# A nanobody against the helical face of a VapC toxin

An aspartate stands out on one helix of this target, a negative charge beside a largely greasy patch of leucine, isoleucine, valine and methionine. The protein is a VapC family toxin from a type II toxin-antitoxin system of Spirosomataceae, and the binder is a nanobody. All structures and outcomes here came from a model, so they are plausible predictions that no experiment has checked.

Target sequence: MIYFDTDVLINYLIEQDSVKNQKAIQLYQEASKNGVFFCSLLCLQEAAFVLARLKVSANDIKTMVDGLMTSQTVNYDVVNYRRAIELARKIGFQNINDCIHTALAETHCKELYTFNQSDFKKIQKHTQLK

Starting nanobody: QVQLQESGGGLVQPGGSLRLSCAASGRTLTPEVMGWFRQAPGKGREFVASIDSTGSYTDYTDSVKGRFTISRDNAKNTMYLQMNNLKPEDTATYYCARALFPDGIIEESDVDHWGQGTQVTVSS

In silico complex, binder last:
Amino acid sequence: MIYFDTDVLINYLIEQDSVKNQKAIQLYQEASKNGVFFCSLLCLQEAAFVLARLKVSANDIKTMVDGLMTSQTVNYDVVNYRRAIELARKIGFQNINDCIHTALAETHCKELYTFNQSDFKKIQKHTQLK
Amino acid sequence: QVQLQESGGGLVQPGGSLRLSCAASGRTLTPEVMGWFRQAPGKGREFVASIDSTGSYTDYTDSVKGRFTISRDNAKNTMYLQMNNLKPEDTATYYCARALFPDGIIEESDVDHWGQGTQVTVSS
């Protein structure tokens, strides 16, 4: 499974940057075709908030986040949360959401996709994810 | 809220051509599929053609293949249906439609936004 972070999902759903949008389309289509697409309820929650800020209608937001859900979509649990706290203790709690994404990806996935490589480089030193 | 406005309908003789346009408000969303449905008097609405957000994937009902071409211009957020070699059985009200994340071929139940419709009449 491949964990799609919120930024990749937003760049898939709506074009803000042409290059990132085209890359996100390619990544999503390949992952979906191969049955390895994964996102969490945290990803969908964050995406819904960002789409609302971008003035996407409430009905369209509902349809899009529902459309990204799969049978493997999960929320984090206490174990994931405790792992995320340990990551945040090392890299800073201002990054707590990225730490939660990482903890979920460690549990369910082998890879994490992001367009924010600089933000995730700090986390990469503390995880086996690619 | 997305609003869809059709234009380009009219009266034409058999064998003639028309081009329908559908102007959409707002931005293109990647999981959207746009399409055309038509409704003849006394009949249900039927699928005619669809096109995805990239323009790369199109689909047509069998009776219009080779005669109708769907296209889109995302800079203008406008979809087109070029209808060639029109036949009397093509007479209908044509509706622009939008769906997000349709399951396979776009069906009427997938549509979340409809245009007002434009009349196409093919008569000798």
């Amino acid at each position: 499974m491949i964990y799609f972070d919120t930024d990749v999902l937003i760049n898939y759903l709506i074009e803000q940057d042409s290059v990132k949008n085209q890359k996100a389309i390619q990544l999503y289509q390949e992952a979906s075709k191969n049955g390895v697409f994964f996102c969490s309820l945290l990803c969908l929650q964050e995406a819904a908030f960002v789409l609302a800020r971008l003035k996407v209608s409430a009905n369209d937001i509902k349809t899009m986040v529902d459309g990204l859900m799969t049978s493997q979509t999960v929320n984090y649990d206490v174990v994931n949360y405790r792992r995320a706290i340990e990551l945040a203790r090392k890299i800073g709690f201002q990054n707590i959401n990225d730490c939660i994404h990482t903890a979920l990806a460690e549990t369910h996935c082998k890879e994490l996709y992001t367009f924010n490589q600089s933000d995730f480089k700090k986390i990469q030193k503390h995880t086996q994810l690619k | 809220q997305v609003q869809l406005q059709e234009s380009g309908g009219g009266l034409v003789q058999p064998g003639g051509s028309l081009r329908l346009s559908c102007a959409a408000s707002g931005r293109t969303l990647t999981p959207e599929v746009m399409g055309w449905f038509r409704q003849a008097p006394g009949k249900g609405r039927e699928f005619v053609a669809s096109i995805d957000s990239t323009g790369s994937y199109t689909d047509y009902t069998d009776s219009v293949k080779g005669r109708f071409t769907i296209s889109r211009d995302n800079a203008k957020n406008t979809m087109y249906l070029q209808m060639n070699n029109l036949k009397p059985e093509d007479t209908a009200t044509y509706y622009c439609a939008r769906a997000l994340f349709p399951d396979g071929i776009i069906e009427e139940s997938d549509v979340d936004h409809w245009g007002q419709g434009t009349q196409v009449t093919v008569s000798s």

Numbering runs sequentially along each chain, without an antibody scheme. In the starting complex, the binder's CDR3 formed a salt bridge from R98 to that aspartate, target D60, while its L100 and F101 lay along the same helix. In CDR1, binder R27, L29, T30 and P31 covered the surface around target L13 and I14. Each round mutated the current lead and was compared with it.

## CDR1 and the loops beside the helix

In the first round, P31V gave a poorer predicted binder. The binder's proline had rested against target L13 and M64, and with valine no reliable pose emerged. Both residues are nonpolar, so proline's restraint on the backbone may have been what mattered.

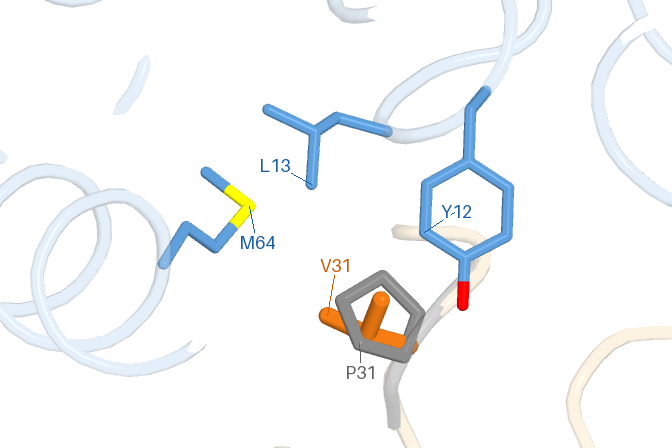
P31V near target Y12, L13 and M64, with the old side chain gray, the new one orange and target residues blue. Here and below, any dashes link polar atoms that lie close in one sampled model; the discussion ignores those that don't recur across predictions.

R27Y and D103K together increased predicted affinity, and both entered the current lead. Binder R27 had touched target I14 and hydrogen-bonded to the backbone of E15. Tyrosine instead lay against V56 and D60 and made hydrogen bonds to D60 and to S57, including its backbone. Binder F101 also gained contact with target T63. Position 103 had no steady partner before or after, which makes the tyrosine the likelier contributor, though the two were never separated.

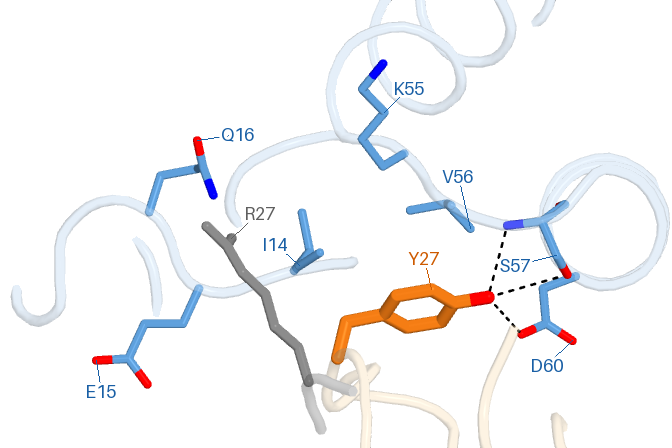
R27Y with target I14, E15, V56, S57 and D60.

Y27F sharply decreased predicted affinity, leaving no dependable pose. Phenylalanine keeps the ring but lacks the hydroxyl, suggesting that the hydrogen bonds around target S57 and D60 were central to tyrosine's role.

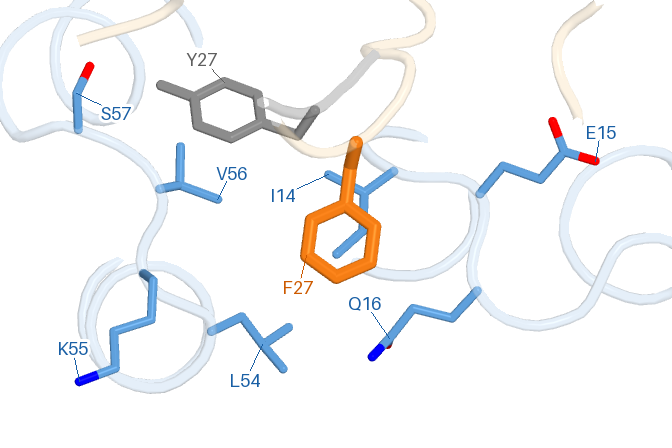
Y27F beside target K55, V56 and S57.

## CDR3 along the helix

F101M was predicted to be advantageous and was carried forward. Methionine covered the same target residues as phenylalanine had: T63, M64, G67 and L68. Binder L29 also picked up target V56. A flexible chain may settle more easily than a rigid ring into the shallow surface by the glycine.

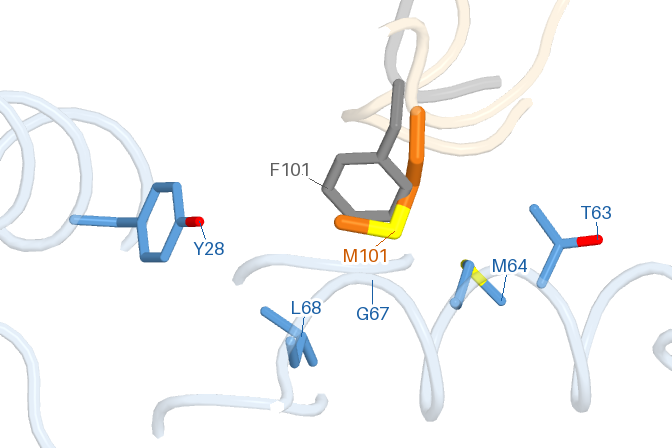
F101M against target T63, M64, G67 and L68.

I106E made a much poorer predicted binder, and the model could not place it with confidence. The binder's isoleucine had made no steady target contact, so the interface offered no explanation. A charge here may have disturbed the fold of CDR3.

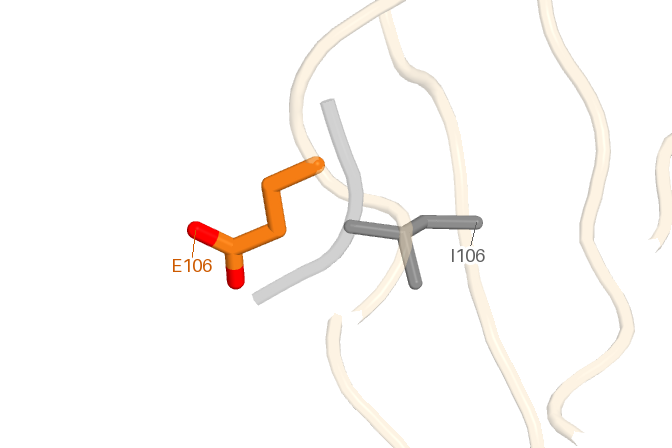
I106E laid onto the earlier design's pose, with no target residue close enough to draw.

Predicted affinity also fell steeply with A99K. Neither residue held a steady contact with the target, so the cause was unclear. Position 99 lies between binder R98 and L100, where a long, charged side chain might unsettle their presentation.

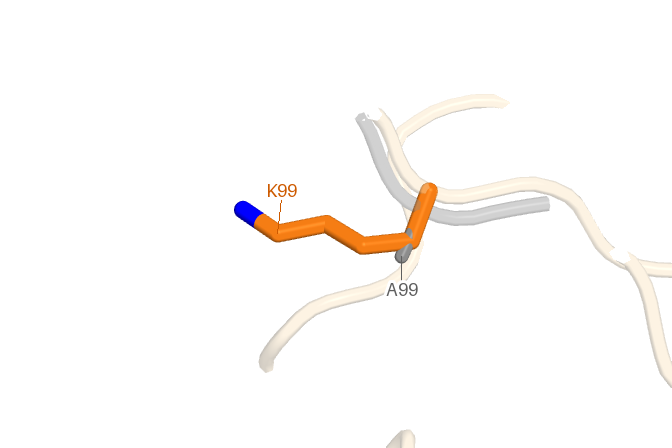
A99K, with no target residue close enough to draw.

## The nonpolar patch and its edges

L29I was predicted to be severely damaging. The binder's leucine had nestled among target I14, V56, D60 and M64, whereas its isomer yielded no trustworthy pose. Isoleucine is just as greasy but branches nearer the backbone, so shape appeared to count.

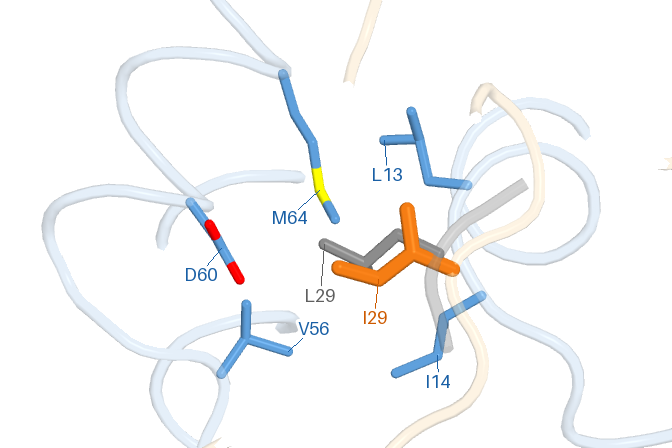
L29I among target L13, I14, V56, D60 and M64.

With T30F, predicted affinity dropped greatly and the pose became uncertain. Binder T30 had touched target Y12, L13 and I25, hydrogen-bonded to the backbone of Y12 and made a backbone-to-backbone bond with L13. Phenylalanine has no hydroxyl to offer, and its bulk probably prevented that close approach.

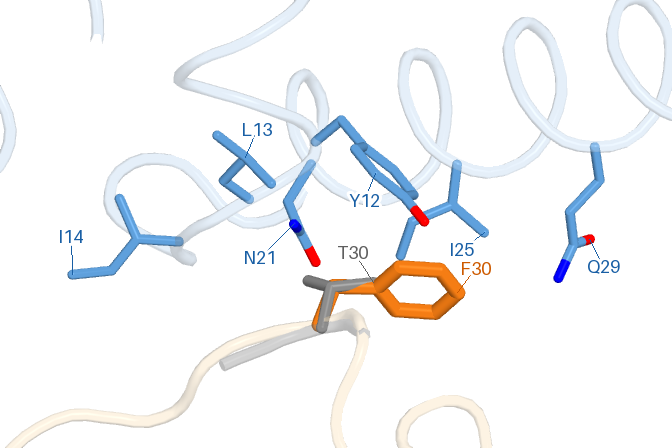
T30F near target Y12, L13, N21 and I25.

L100T produced a far poorer predicted binder, with no convincing placement. Binder L100 had spanned target D60, T63 and M64. The shorter, more polar threonine presumably could not cover that stretch of helix.

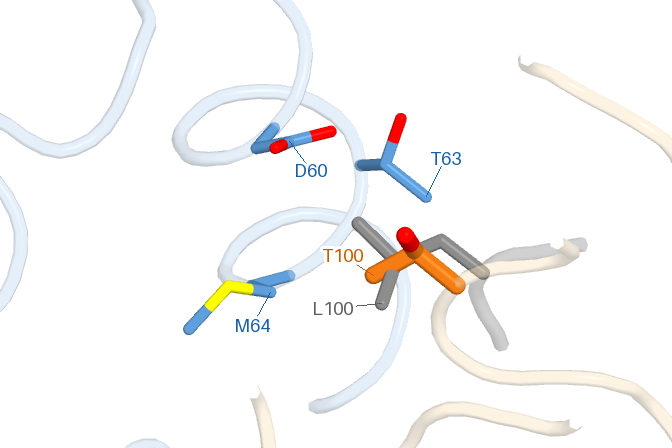
L100T beside target D60, T63 and M64.

R98W was predicted to be highly damaging, and no firm pose was found. The binder's arginine had paired with target D60, and a bulky, neutral tryptophan cannot supply that salt bridge.

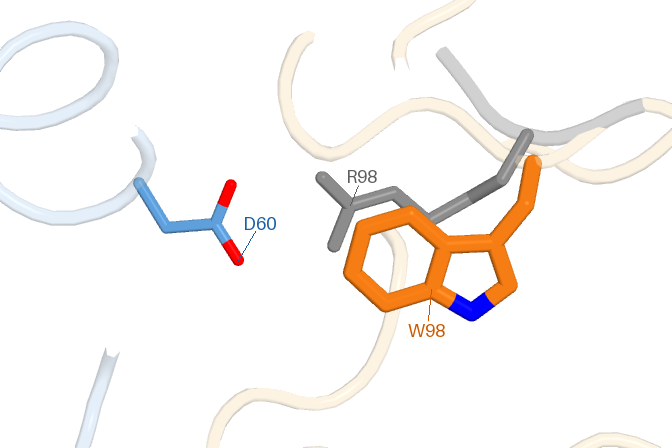
R98W laid onto the earlier design's pose, with target D60.

L29T decreased predicted affinity by a wide margin. Of leucine's partners on the target, threonine kept only M64, and the surrounding loop shifted. Binder Y27 reached target K55, and binder T28 made a backbone bond with E15. Binder P31 gained Y12 but lost M64, while T30 stopped packing against Y12 and L13. The new contacts evidently did not compensate, suggesting that leucine helped seat the whole loop.

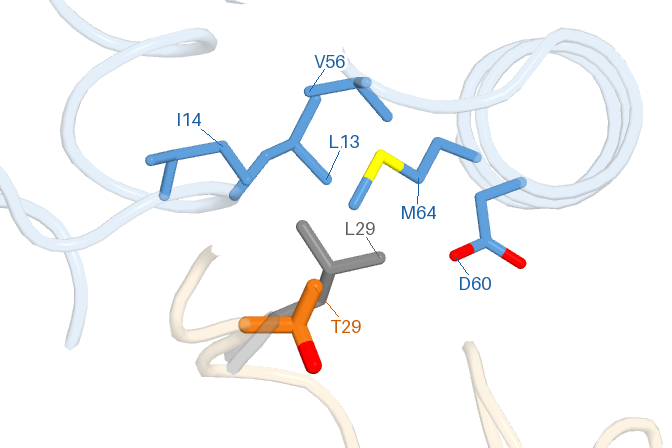
L29T among target L13, I14, V56, D60 and M64.

## Both loops around the aspartate

The pair Y27Q and P31V gave a poorer predicted binder. Glutamine traded tyrosine's contacts with target V56, S57 and D60 for a hydrogen bond to the backbone of L54. Valine kept proline's contacts with L13 and M64 and added Y12, while binder M101 lost target T63. Valine could therefore be accommodated in this setting, but the loss could not be assigned to either mutation.

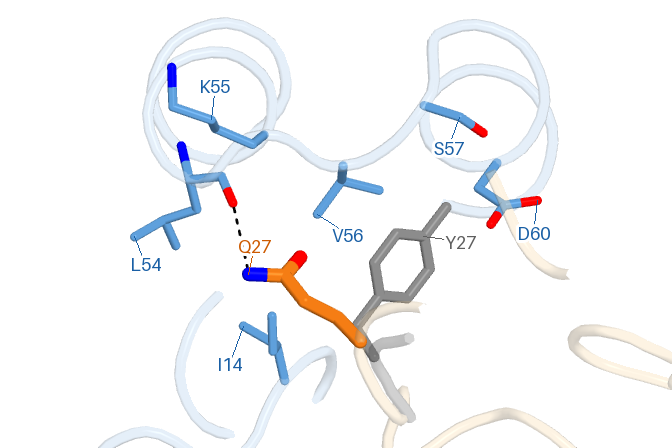
Y27Q near target L54, V56, S57 and D60.

Combining L29F with L100F was predicted to be very damaging and left no credible pose. Both binder leucines had touched target D60 and M64, so two rings may have crowded the same part of the helix. Either alone might have been responsible.

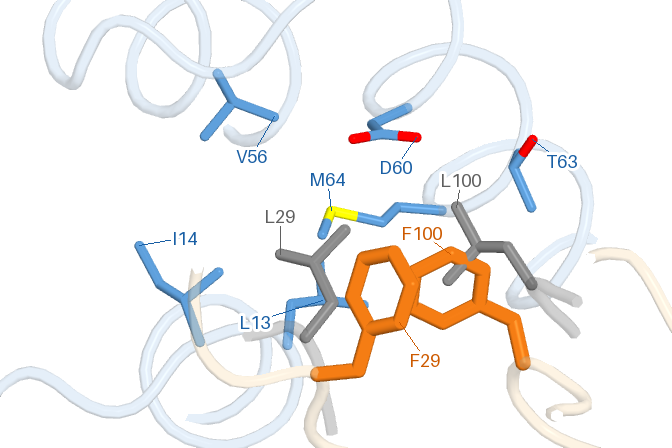
L29F and L100F with target I14, V56, D60, T63 and M64.

Y27S greatly reduced predicted affinity, and the model did not settle on a pose. Serine has a hydroxyl, but is probably too short to carry it to target S57 and D60 or to cover V56. Taken with Y27F, this suggested that the ring and hydroxyl worked together.

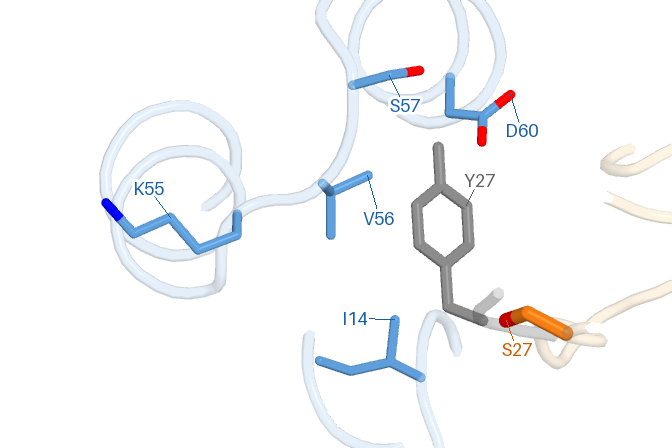
Y27S with target V56, S57 and D60.

T28I made a better predicted binder and became the current lead. Like threonine, the binder's new isoleucine only grazed target I14, so the contacts did not account for the gain. An effect on the conformation of CDR1 was one possibility.

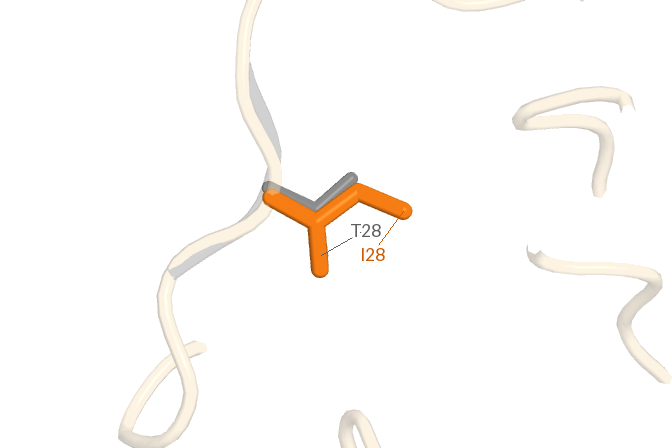
T28I, with no target residue close enough to draw.

Predicted affinity decreased with Y27N. Asparagine touched target I14 but made none of tyrosine's contacts with V56, S57 and D60. Its amide can form hydrogen bonds, yet apparently lacked the reach for these partners.

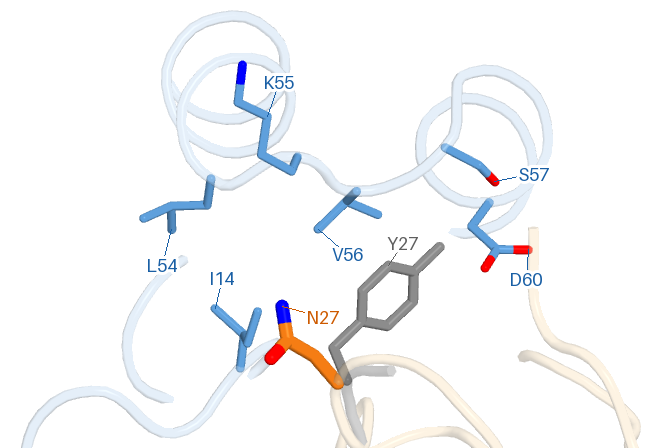
Y27N with target I14, V56, S57 and D60.

R98K was predicted to be damaging despite keeping the positive charge. Lysine made no steady contact, so the salt bridge to target D60 was lost. Binder H113 gained a hydrogen bond to D60, and binder D112 no longer sat near that like charge, but these changes did not make up the difference. Arginine's longer reach and broad guanidinium group probably suited the carboxylate better.

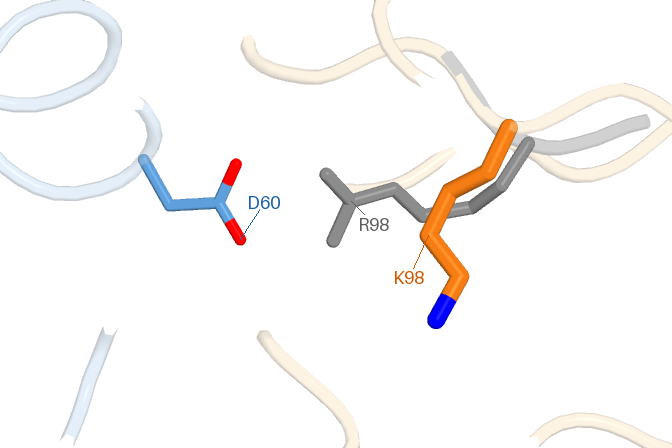
R98K with target D60.

## What the target asks of a binder

The best design carried R27Y, T28I, F101M and D103K. It was a far better predicted binder than the starting nanobody, although its interface was modelled with only moderate confidence.

Final nanobody: QVQLQESGGGLVQPGGSLRLSCAASGYILTPEVMGWFRQAPGKGREFVASIDSTGSYTDYTDSVKGRFTISRDNAKNTMYLQMNNLKPEDTATYYCARALMPKGIIEESDVDHWGQGTQVTVSS

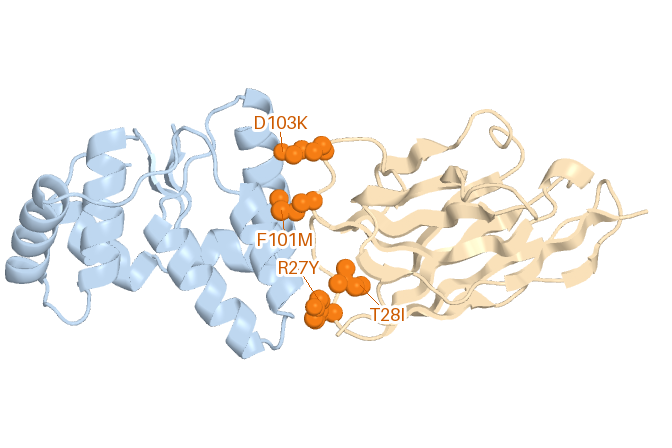
The whole final complex, with the target pale blue, the binder pale orange and side chains that differ from the start as orange spheres.

The predictions favored engaging target D60 from both loops, with arginine at binder position 98 for the salt bridge and tyrosine at 27 for hydrogen bonds to S57 and D60. On the nonpolar surface around target M64, they favored binder leucines at 29 and 100, proline at 31 and a flexible methionine at 101. Threonine at 30 suited the close approach to the backbone of target Y12 and L13. Isoleucine was preferred to threonine at binder position 28 for unclear reasons, and lysine at 103 was never assessed alone.

The model disfavored removing the ring or hydroxyl at binder position 27, replacing the arginine at 98 even with lysine, and putting branching next to the backbone at 29 or 100. Aromatic bulk at 30, or at 29 and 100 together, also fared badly. So did new charges at 99 and 106, even though the original residues there made no steady contact with the target.